User: The target is a Fur family transcriptional regulator, the peroxide stress response regulator of Thermotomaculum hydrothermale.

Target sequence: MNLKEYIMQTTLSNINVKDILKKANLKITPQRILILEVIKEKGHATIDDIYNQVKKQYPSISIATVYKNIHNLYEKGVLREINPQKDKAFYEITIYNHSHFICTSCHNIYDIEPCDNQIIQQCFKEIPGKISELELNVYGICENCAKK

Starting minibinder, 89 residues: SGRLNRLFSRLEDLLERLIREARRGRGRFKRVLRKVREARKRQDADEFVDIYFEAINVLMGLGPVSEEFERIAKQIVDTFLEIINELNQ

Modelled complex:
Amino acid sequence: MNLKEYIMQTTLSNINVKDILKKANLKITPQRILILEVIKEKGHATIDDIYNQVKKQYPSISIATVYKNIHNLYEKGVLREINPQKDKAFYEITIYNHSHFICTSCHNIYDIEPCDNQIIQQCFKEIPGKISELELNVYGICENCAKK
Amino acid sequence: SGRLNRLFSRLEDLLERLIREARRGRGRFKRVLRKVREARKRQDADEFVDIYFEAINVLMGLGPVSEEFERIAKQIVDTFLEIINELNQ
């Protein structure tokens, strides 16, 4: 596991989500903590996934309230949005950007290793400047779906 | 506690070693070490979390590093997080 992957995985496993909120200058609320815990557990979560879990602890909560909190977290850079079907967004906690494989049949999202820096530099050498980050969404048919 | 004091000493030693191994970012790591030494006196978990995020921001911004640098950096990450966990108890 390279240094950047090690930092991301180790931070997510050991840092309390309230520390992530504090770093983002967001008020620490039980709803935001639970939202982040759900996303952390699932890796990638839709608003429906989050709402269903949060409602178990807060039965009176509206989906509008959940959406408002997710939007605030996204605006502050705590969450990144992934939209594999262009109509339903998944959210993940942002520590370090990485790439995704998205099955167009089952719509599962798979985290993939970043490309070698040498390959990235060769593929993008015509860019007049330094590349600070690369985010790839690769679409295809996963192995399980290809067997059908 | 004795365990916490050993963790602080380990973190400072690892940071001194990382600074010696650093080809880039040495000044920023020296600032992290100064902040660790100051924060050690107060033992405030929130302060150590802030310093931790500063440290990983520097590490994440580096290009290729030596295997020895990477090995030391991973131990620094582990030790930082152990200190934060101890301070939150």
């Amino acid at each position: 596991m390279n240094l950047k992957e090690y930092i991301m995985q180790t931070t997510l496993s050991n840092i309390n989500v309230k520390d992530i909120l504090k770093k983002a200058n967001l008020k620490i609320t039980p709803q935001r903590i639970l939202i982040l815990e759900v996303i952390k557990e699932k890796g990638h979560a839709t608003i429906d996934d989050i709402y269903n879990q949060v409602k178990k602890q807060y039965p009176s909560i509206s989906i509008a309230t959940v959406y408002k909190n997710i939007h605030n977290l996204y605006e502050k850079g705590v969450l990144r949005e992934i939209n594999p079907q262009k109509d339903k967004a998944f959210y993940e906690i942002t520590i370090y950007n990485h790439s995704h494989f998205i099955c167009t049949s089952c719509h599962n999202i798979y985290d993939i290793e970043p490309c070698d820096n040498q390959i990235i530099q060769q593929c993008f050498k015509e860019i007049p400047g330094k590349i600070s980050e690369l985010e790839l969404n690769v679409y295809g048919i996963c192995e399980n779906c290809a067997k059908k | 506690s004795g365990r916490l004091n050993r963790l602080f000493s380990r973190l400072e030693d690892l940071l001194e070693r990382l600074i010696r191994e650093a080809r880039r970012g040495r000044g920023r790591f020296k600032r992290v070490l100064r902040k660790v030494r100051e924060a050690r006196k107060r033992q405030d978990a929130d302060e150590f979390v802030d310093i931790y995020f500063e440290a990983i921001n520097v590490l994440m911004g580096l290009g290729p590093v030596s295997e020895e640098f990477e090995r030391i950096a991973k131990q620094i990450v582990d030790t930082f997080l152990e200190i934060i966990n101890e301070l939150n108890q």

Where is the site?

Model: Binder helices 3 and 4 lie against the target's N-terminal helices and loops, from M1 to K23, and a loop carrying I95 and Y96. All structures and binding outcomes here are computed predictions, not measurements.

User: Binder E70, in helix 4, touches target L3 and hydrogen-bonds to its backbone. Does E70R make the binder less effective?

Model: No, it is predicted to be about equally effective. R70 still touches L3 without the hydrogen bond, suggesting that bond is dispensable. The starting design remains the baseline.

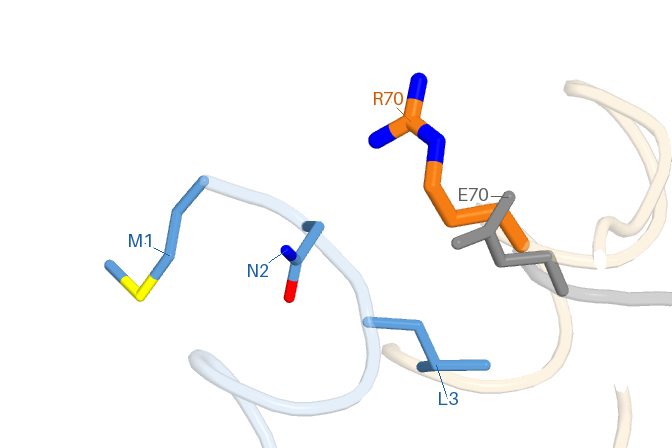
E70R beside target M1, N2 and L3, with the old side chain gray, the new one orange and target residues blue. In every panel, a dashed line is a polar contact in that particular model; the text follows the consensus of the predictions, so the two can differ.

User: Binder M60 touches target K4, I7 and Y96, with a backbone hydrogen bond to K4, while V77 meets target T10. Would you expect M60W/V77L to destabilise the complex?

Model: Yes, the modelled complex is likely destabilised, so both are dropped. W60 reaches target M8, P114 and the N97 backbone but loses the K4 bond, and L77 shifts to target I7. The added bulk may fit poorly, though neither swap can be blamed alone.

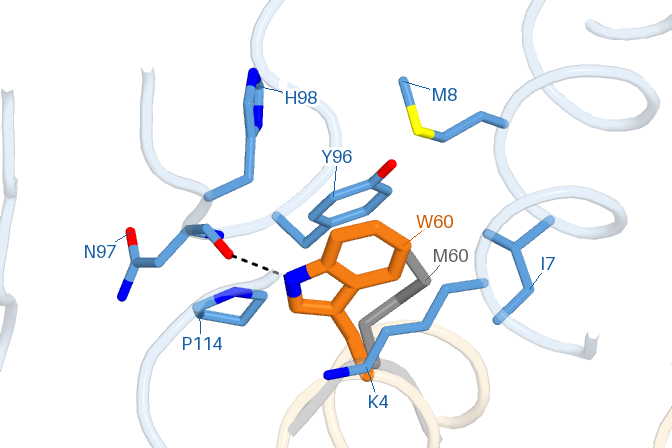
M60W among target K4, I7, Y96 and N97, with the old binder overlaid on the new pose.

User: Consider L81T/N85H. Binder L81 rests on target T10, N14 and I15, while N85 has no lasting contact. Does the pair raise, lower or preserve binding?

Model: It preserves predicted binding, and the baseline stays. The smaller T81 keeps only N14, but binder F53 and I84 now meet I15, which may compensate.

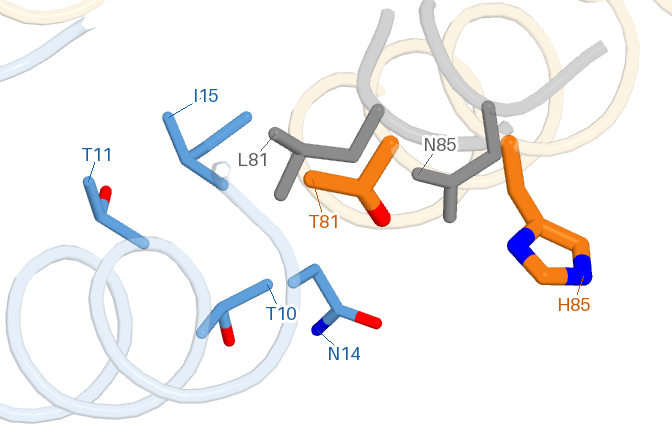
L81T/N85H with target T10, T11, N14 and I15.

User: Binder E12, in helix 1, and E82, in helix 4, do not engage the target. True or false: E12I/E82M would favor binding over the baseline.

Model: False; computed binding is essentially unaffected, and neither is kept. The new hydrophobic side chains also find no target partner.

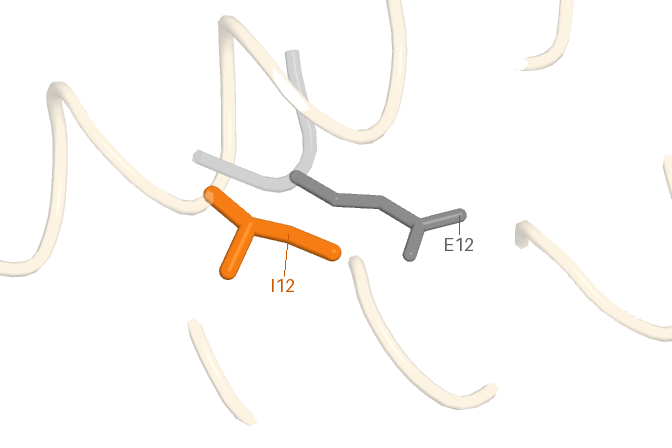
E12I, with no target residue near enough to draw.

User: In helix 3, binder V49 touches target D19, and I56 touches target I7. Does the V49I/I56M design show enhanced affinity?

Model: No, predicted affinity is comparable, so the baseline stands. Both keep their partners, and M56 also reaches target Y96. Extra contact apparently does not guarantee a gain.

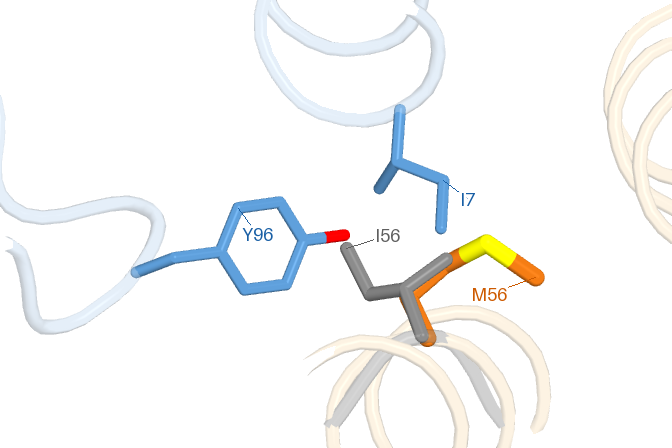
I56M with target I7 and Y96, the old binder overlaid on the new pose.

User: Binder D46, in helix 3, forms a salt bridge with target K22 but lies near the like-charged target D19. Is D46F an improvement?

Model: Yes, a predicted improvement, and it becomes the baseline. F46 lies against target K22 and K23. Binder N88 gains a hydrogen bond to D19, while Y52 and L81 leave target I15. Removing the repulsion and covering the lysines' hydrocarbon stems probably outweighs the lost salt bridge.

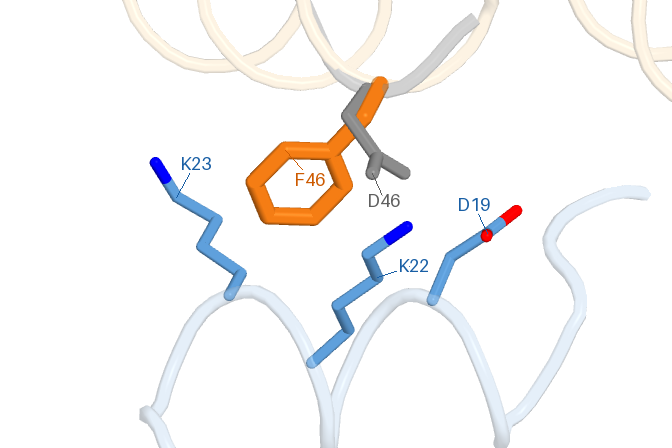
D46F with target D19, K22 and K23, the old binder overlaid on the new pose.

User: Binder E70 still touches target L3 and bonds to its backbone. Does E70F make the binder less effective?

Model: Yes, it is predicted to be less effective, so E70 stays. F70 touches target N2 and L3 without that bond. Backbone hydrogen bonds from binder M60 and L62 to target K4 also vanish, as does binder K74's bond to the target M1 backbone. Since arginine is tolerated, this wider disturbance is the likelier cause.

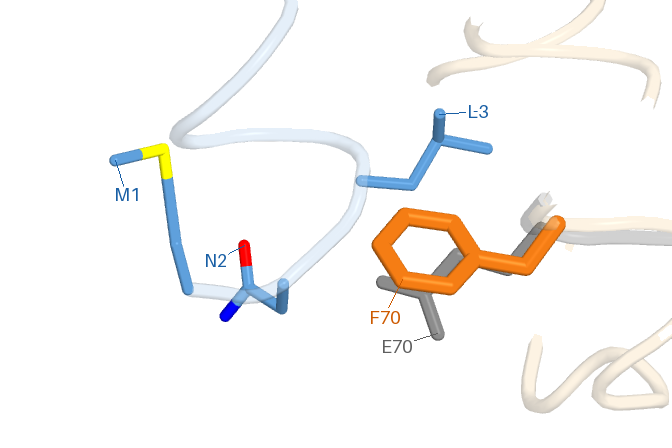
E70F beside target M1, N2 and L3.

User: Binder N88, near the end of helix 4, hydrogen-bonds to target D19. Would you expect N88R to destabilise the complex?

Model: No, the modelled complex is likely stabilised, and N88R joins D46F in the baseline. R88 forms a salt bridge with D19. A long, positive side chain plausibly suits that carboxylate better than a neutral amide does.

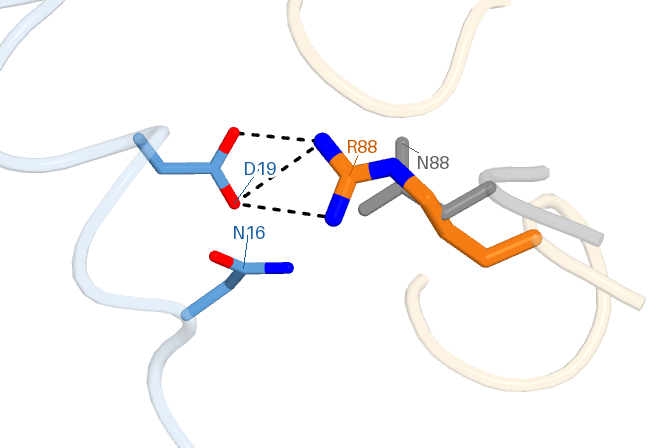
N88R with target N16 and D19.

User: Consider M60I. Binder M60 now touches target K4, I7, M8 and Y96, with its backbone bonded to K4. Does the swap raise, lower or preserve binding?

Model: It preserves computed binding and is not kept. I60 retains only I7 and Y96, so hydrophobic contact with those residues may be enough.

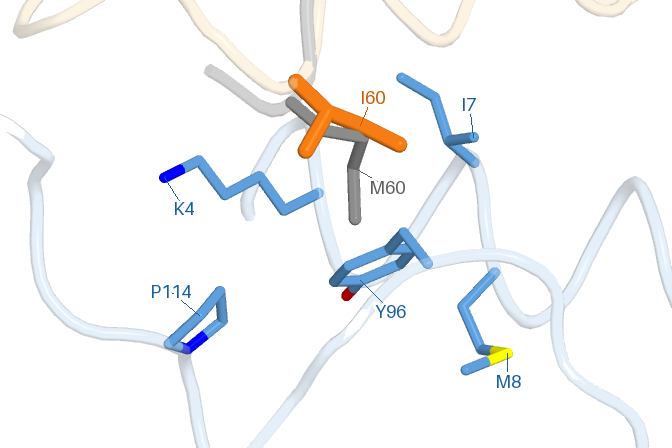
M60I among target K4, I7, M8 and Y96.

User: Binder D50 has a salt bridge to target K23, and L81 touches target T10 and N14. True or false: D50E/L81F would favor binding.

Model: True, as predicted, and both enter the baseline. E50 has no lasting target contact, while F81 spreads over target T10, T11, N14 and I15. The ring's broader coverage is a plausible reason, but the swaps come together, so neither gets sole credit.

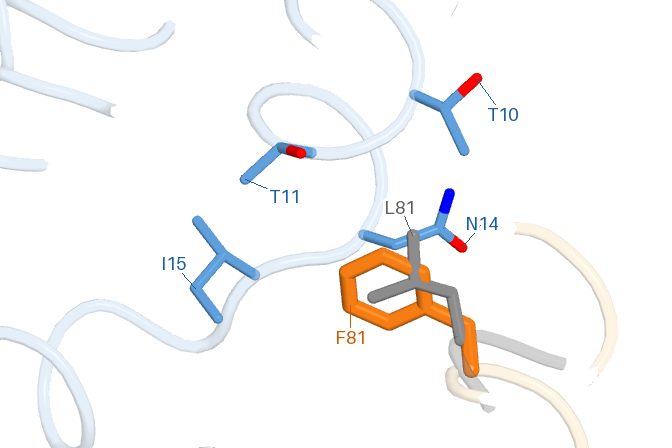
L81F against target T10, T11, N14 and I15.

User: Binder F46 now rests on target D19, K22 and K23. Does F46E make the binder less effective?

Model: Yes, predicted binding is weaker, so F46 stays. E46 forms a salt bridge with K22 but puts negative charge beside D19. That repulsion and the loss of the ring's packing probably cost more than the bridge returns.

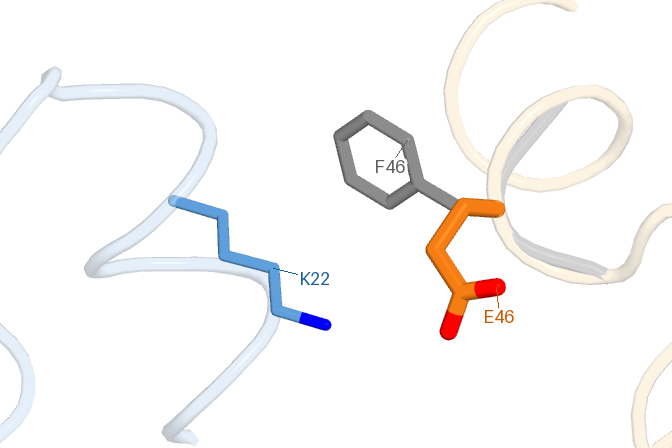
F46E beside target K22, the old binder overlaid on the new pose.

User: Binder R28, in helix 2, has no regular partner on the target. Would you expect R28Q to destabilise the complex?

Model: No, modelled stability likely stays the same, as does the baseline. Q28 has no partner either. A salt bridge appears between binder R24 and target D116, without evident benefit.

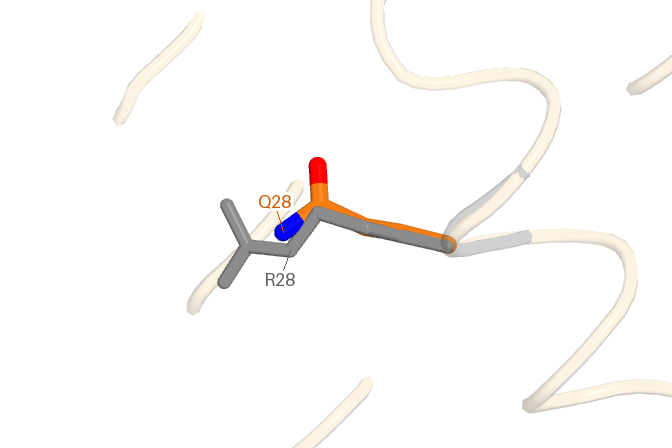
R28Q, the old binder overlaid on the new pose, with no target residue close enough to show.

User: Consider F53E. Binder F53, in helix 3, sits among target T11, I15, K23 and I95. Does the swap raise, lower or preserve binding?

Model: It lowers predicted binding and is dropped. E53 forms a salt bridge with K23 but gives up the other partners, and binder F81 loses I15. A carboxylate probably suits this largely nonpolar patch poorly.

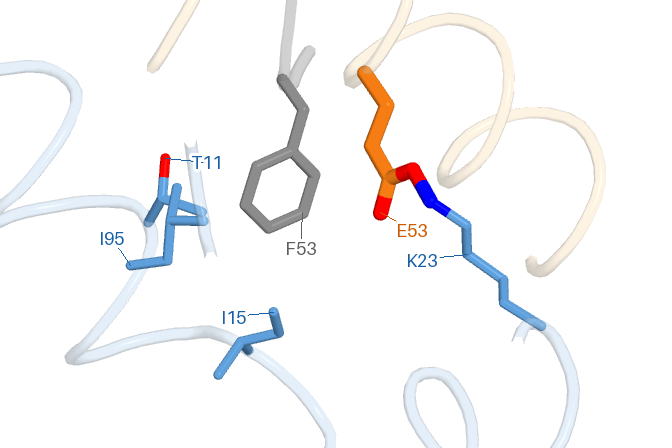
F53E among target T11, I15, K23 and I95.

User: Binder M60 still touches target K4, I7, M8 and Y96. True or false: on the current baseline, M60I would favor binding.

Model: False; computed binding is again about the same, and M60 stays. I60 loses M8 and the backbone hydrogen bond but touches K4, I7 and Y96, which apparently suffices.

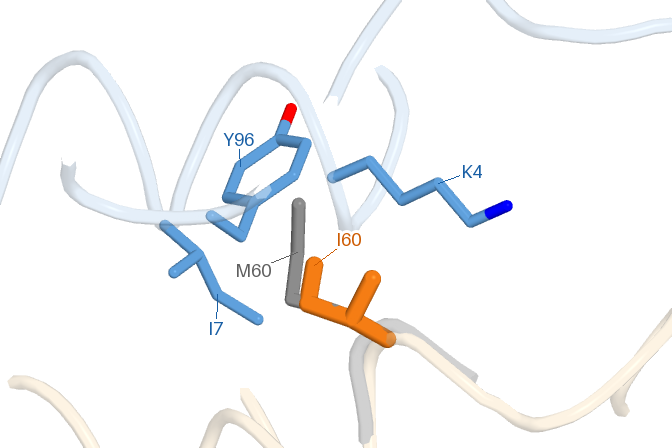
M60I with target K4, I7 and Y96, the old binder overlaid on the new pose.

User: Starting from those same methionine contacts, does the M60Y design show enhanced affinity?

Model: No, predicted affinity is comparable, leaving the baseline unchanged. Y60 keeps target K4 and Y96, trades I7 and M8 for N97 and P114, and hydrogen-bonds to the N97 backbone. The gains and losses may cancel.

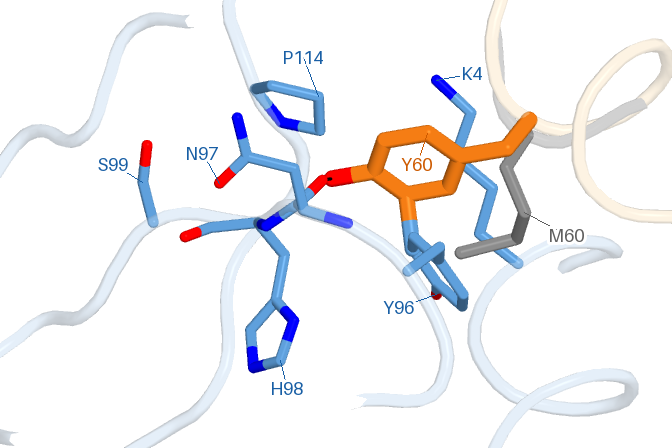
M60Y with target K4, Y96, N97 and P114, the old binder overlaid on the new pose.

User: Binder F46 covers target D19, K22 and K23. Is F46D, which restores the starting residue, an improvement?

Model: No, it is a predicted step backward and is dropped. D46 regains the K22 salt bridge along with the like charge near D19. This matches the glutamate result and suggests that acids are a poor fit here.

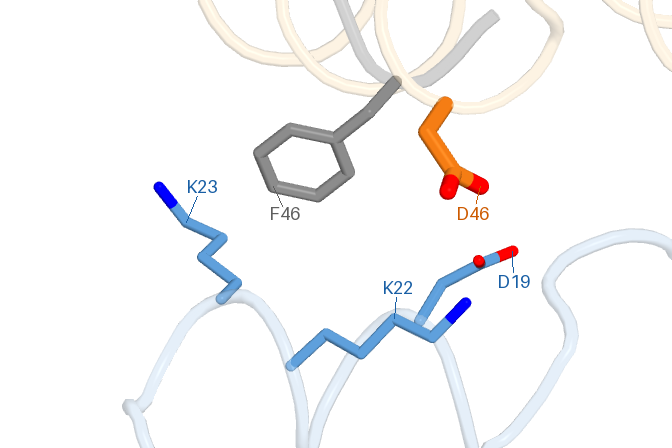
F46D beside target D19, K22 and K23.

User: Binder F81 spans target T10, T11, N14 and I15. Does F81Y make the binder less effective?

Model: No, it is predicted to be about as effective, and F81 stays. Y81 keeps only T11 and N14, so the contacts do not explain why it does as well.

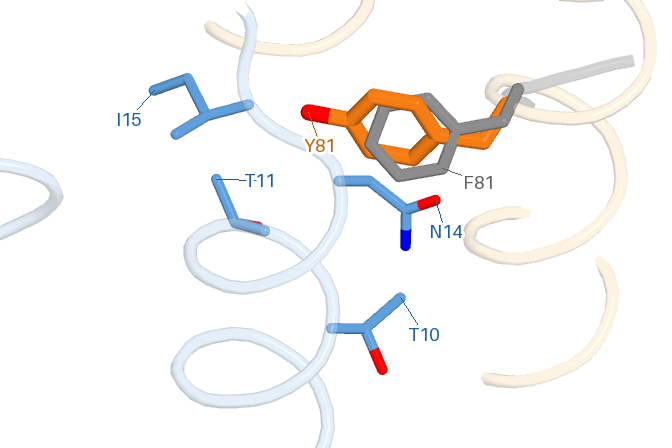
F81Y with target T10, T11, N14 and I15.

User: Binder E82 makes no consistent contact with the target. Would you expect E82Q to destabilise the complex?

Model: No, modelled stability is likely unchanged, and the swap is not kept. Q82 is also unengaged, so this charge seems to matter little.

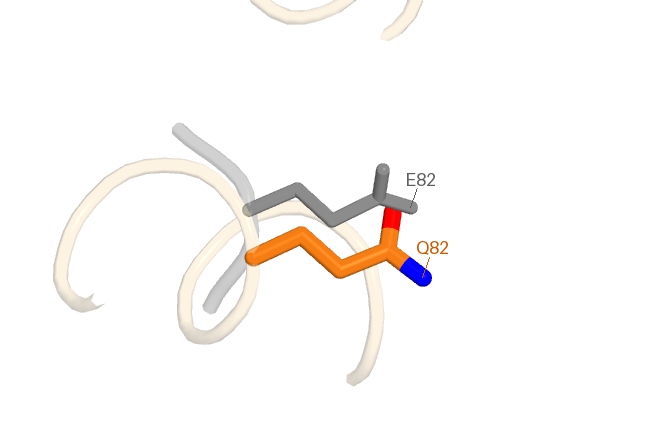
E82Q, with no target residue near enough to draw.

User: Consider L59F. Binder L59, in helix 3, touches target I7. Does the swap raise, lower or preserve binding?

Model: It preserves predicted binding, so L59 stays. F59 adds target L3, but binder F53 loses target I95 and binder M60 loses target M8, perhaps offsetting the gain.

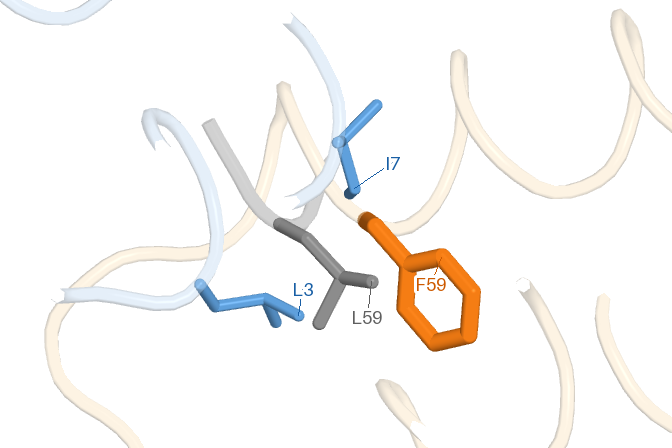
L59F beside target L3 and I7.

User: Which design is best overall?

Model: The one carrying D46F/D50E/L81F/N88R. It is predicted to bind far better than the start, and its interface is modelled with confidence.

Its sequence: SGRLNRLFSRLEDLLERLIREARRGRGRFKRVLRKVREARKRQDAFEFVEIYFEAINVLMGLGPVSEEFERIAKQIVDTFFEIINELRQ

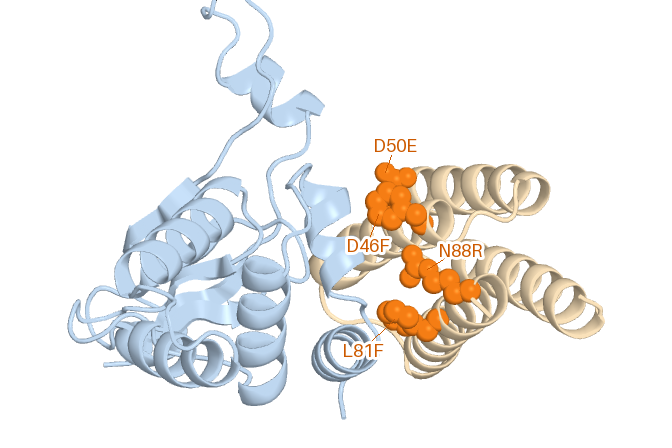
The whole final complex, with the target pale blue, the binder pale orange and side chains that differ from the start as orange spheres.

User: What does this target want from a binder?

Model: The predictions favor a mostly hydrophobic face on helices 3 and 4. Binder F53 covers target T11, I15, K23 and I95, while I56, L59 and M60 gather around target I7. Position 60 also accepts isoleucine or tyrosine. At 81, phenylalanine and tyrosine do similarly against target T11 and N14, although the gain with phenylalanine is seen only alongside D50E.

Around target D19, K22 and K23, they favor an uncharged aromatic ring at binder position 46 and arginine at 88 to pair with D19. The best design also keeps hydrogen bonds from binder Y52 to target T11, from D78 to target Y6, and from E70 and K74 to the target's N-terminal backbone.

They disfavor acids at binder positions 46 and 53, even when a salt bridge to lysine forms, as well as phenylalanine at 70 and the M60W/V77L pair. Swaps at 12, 28 and 82, which do not engage the target, bring no predicted gain.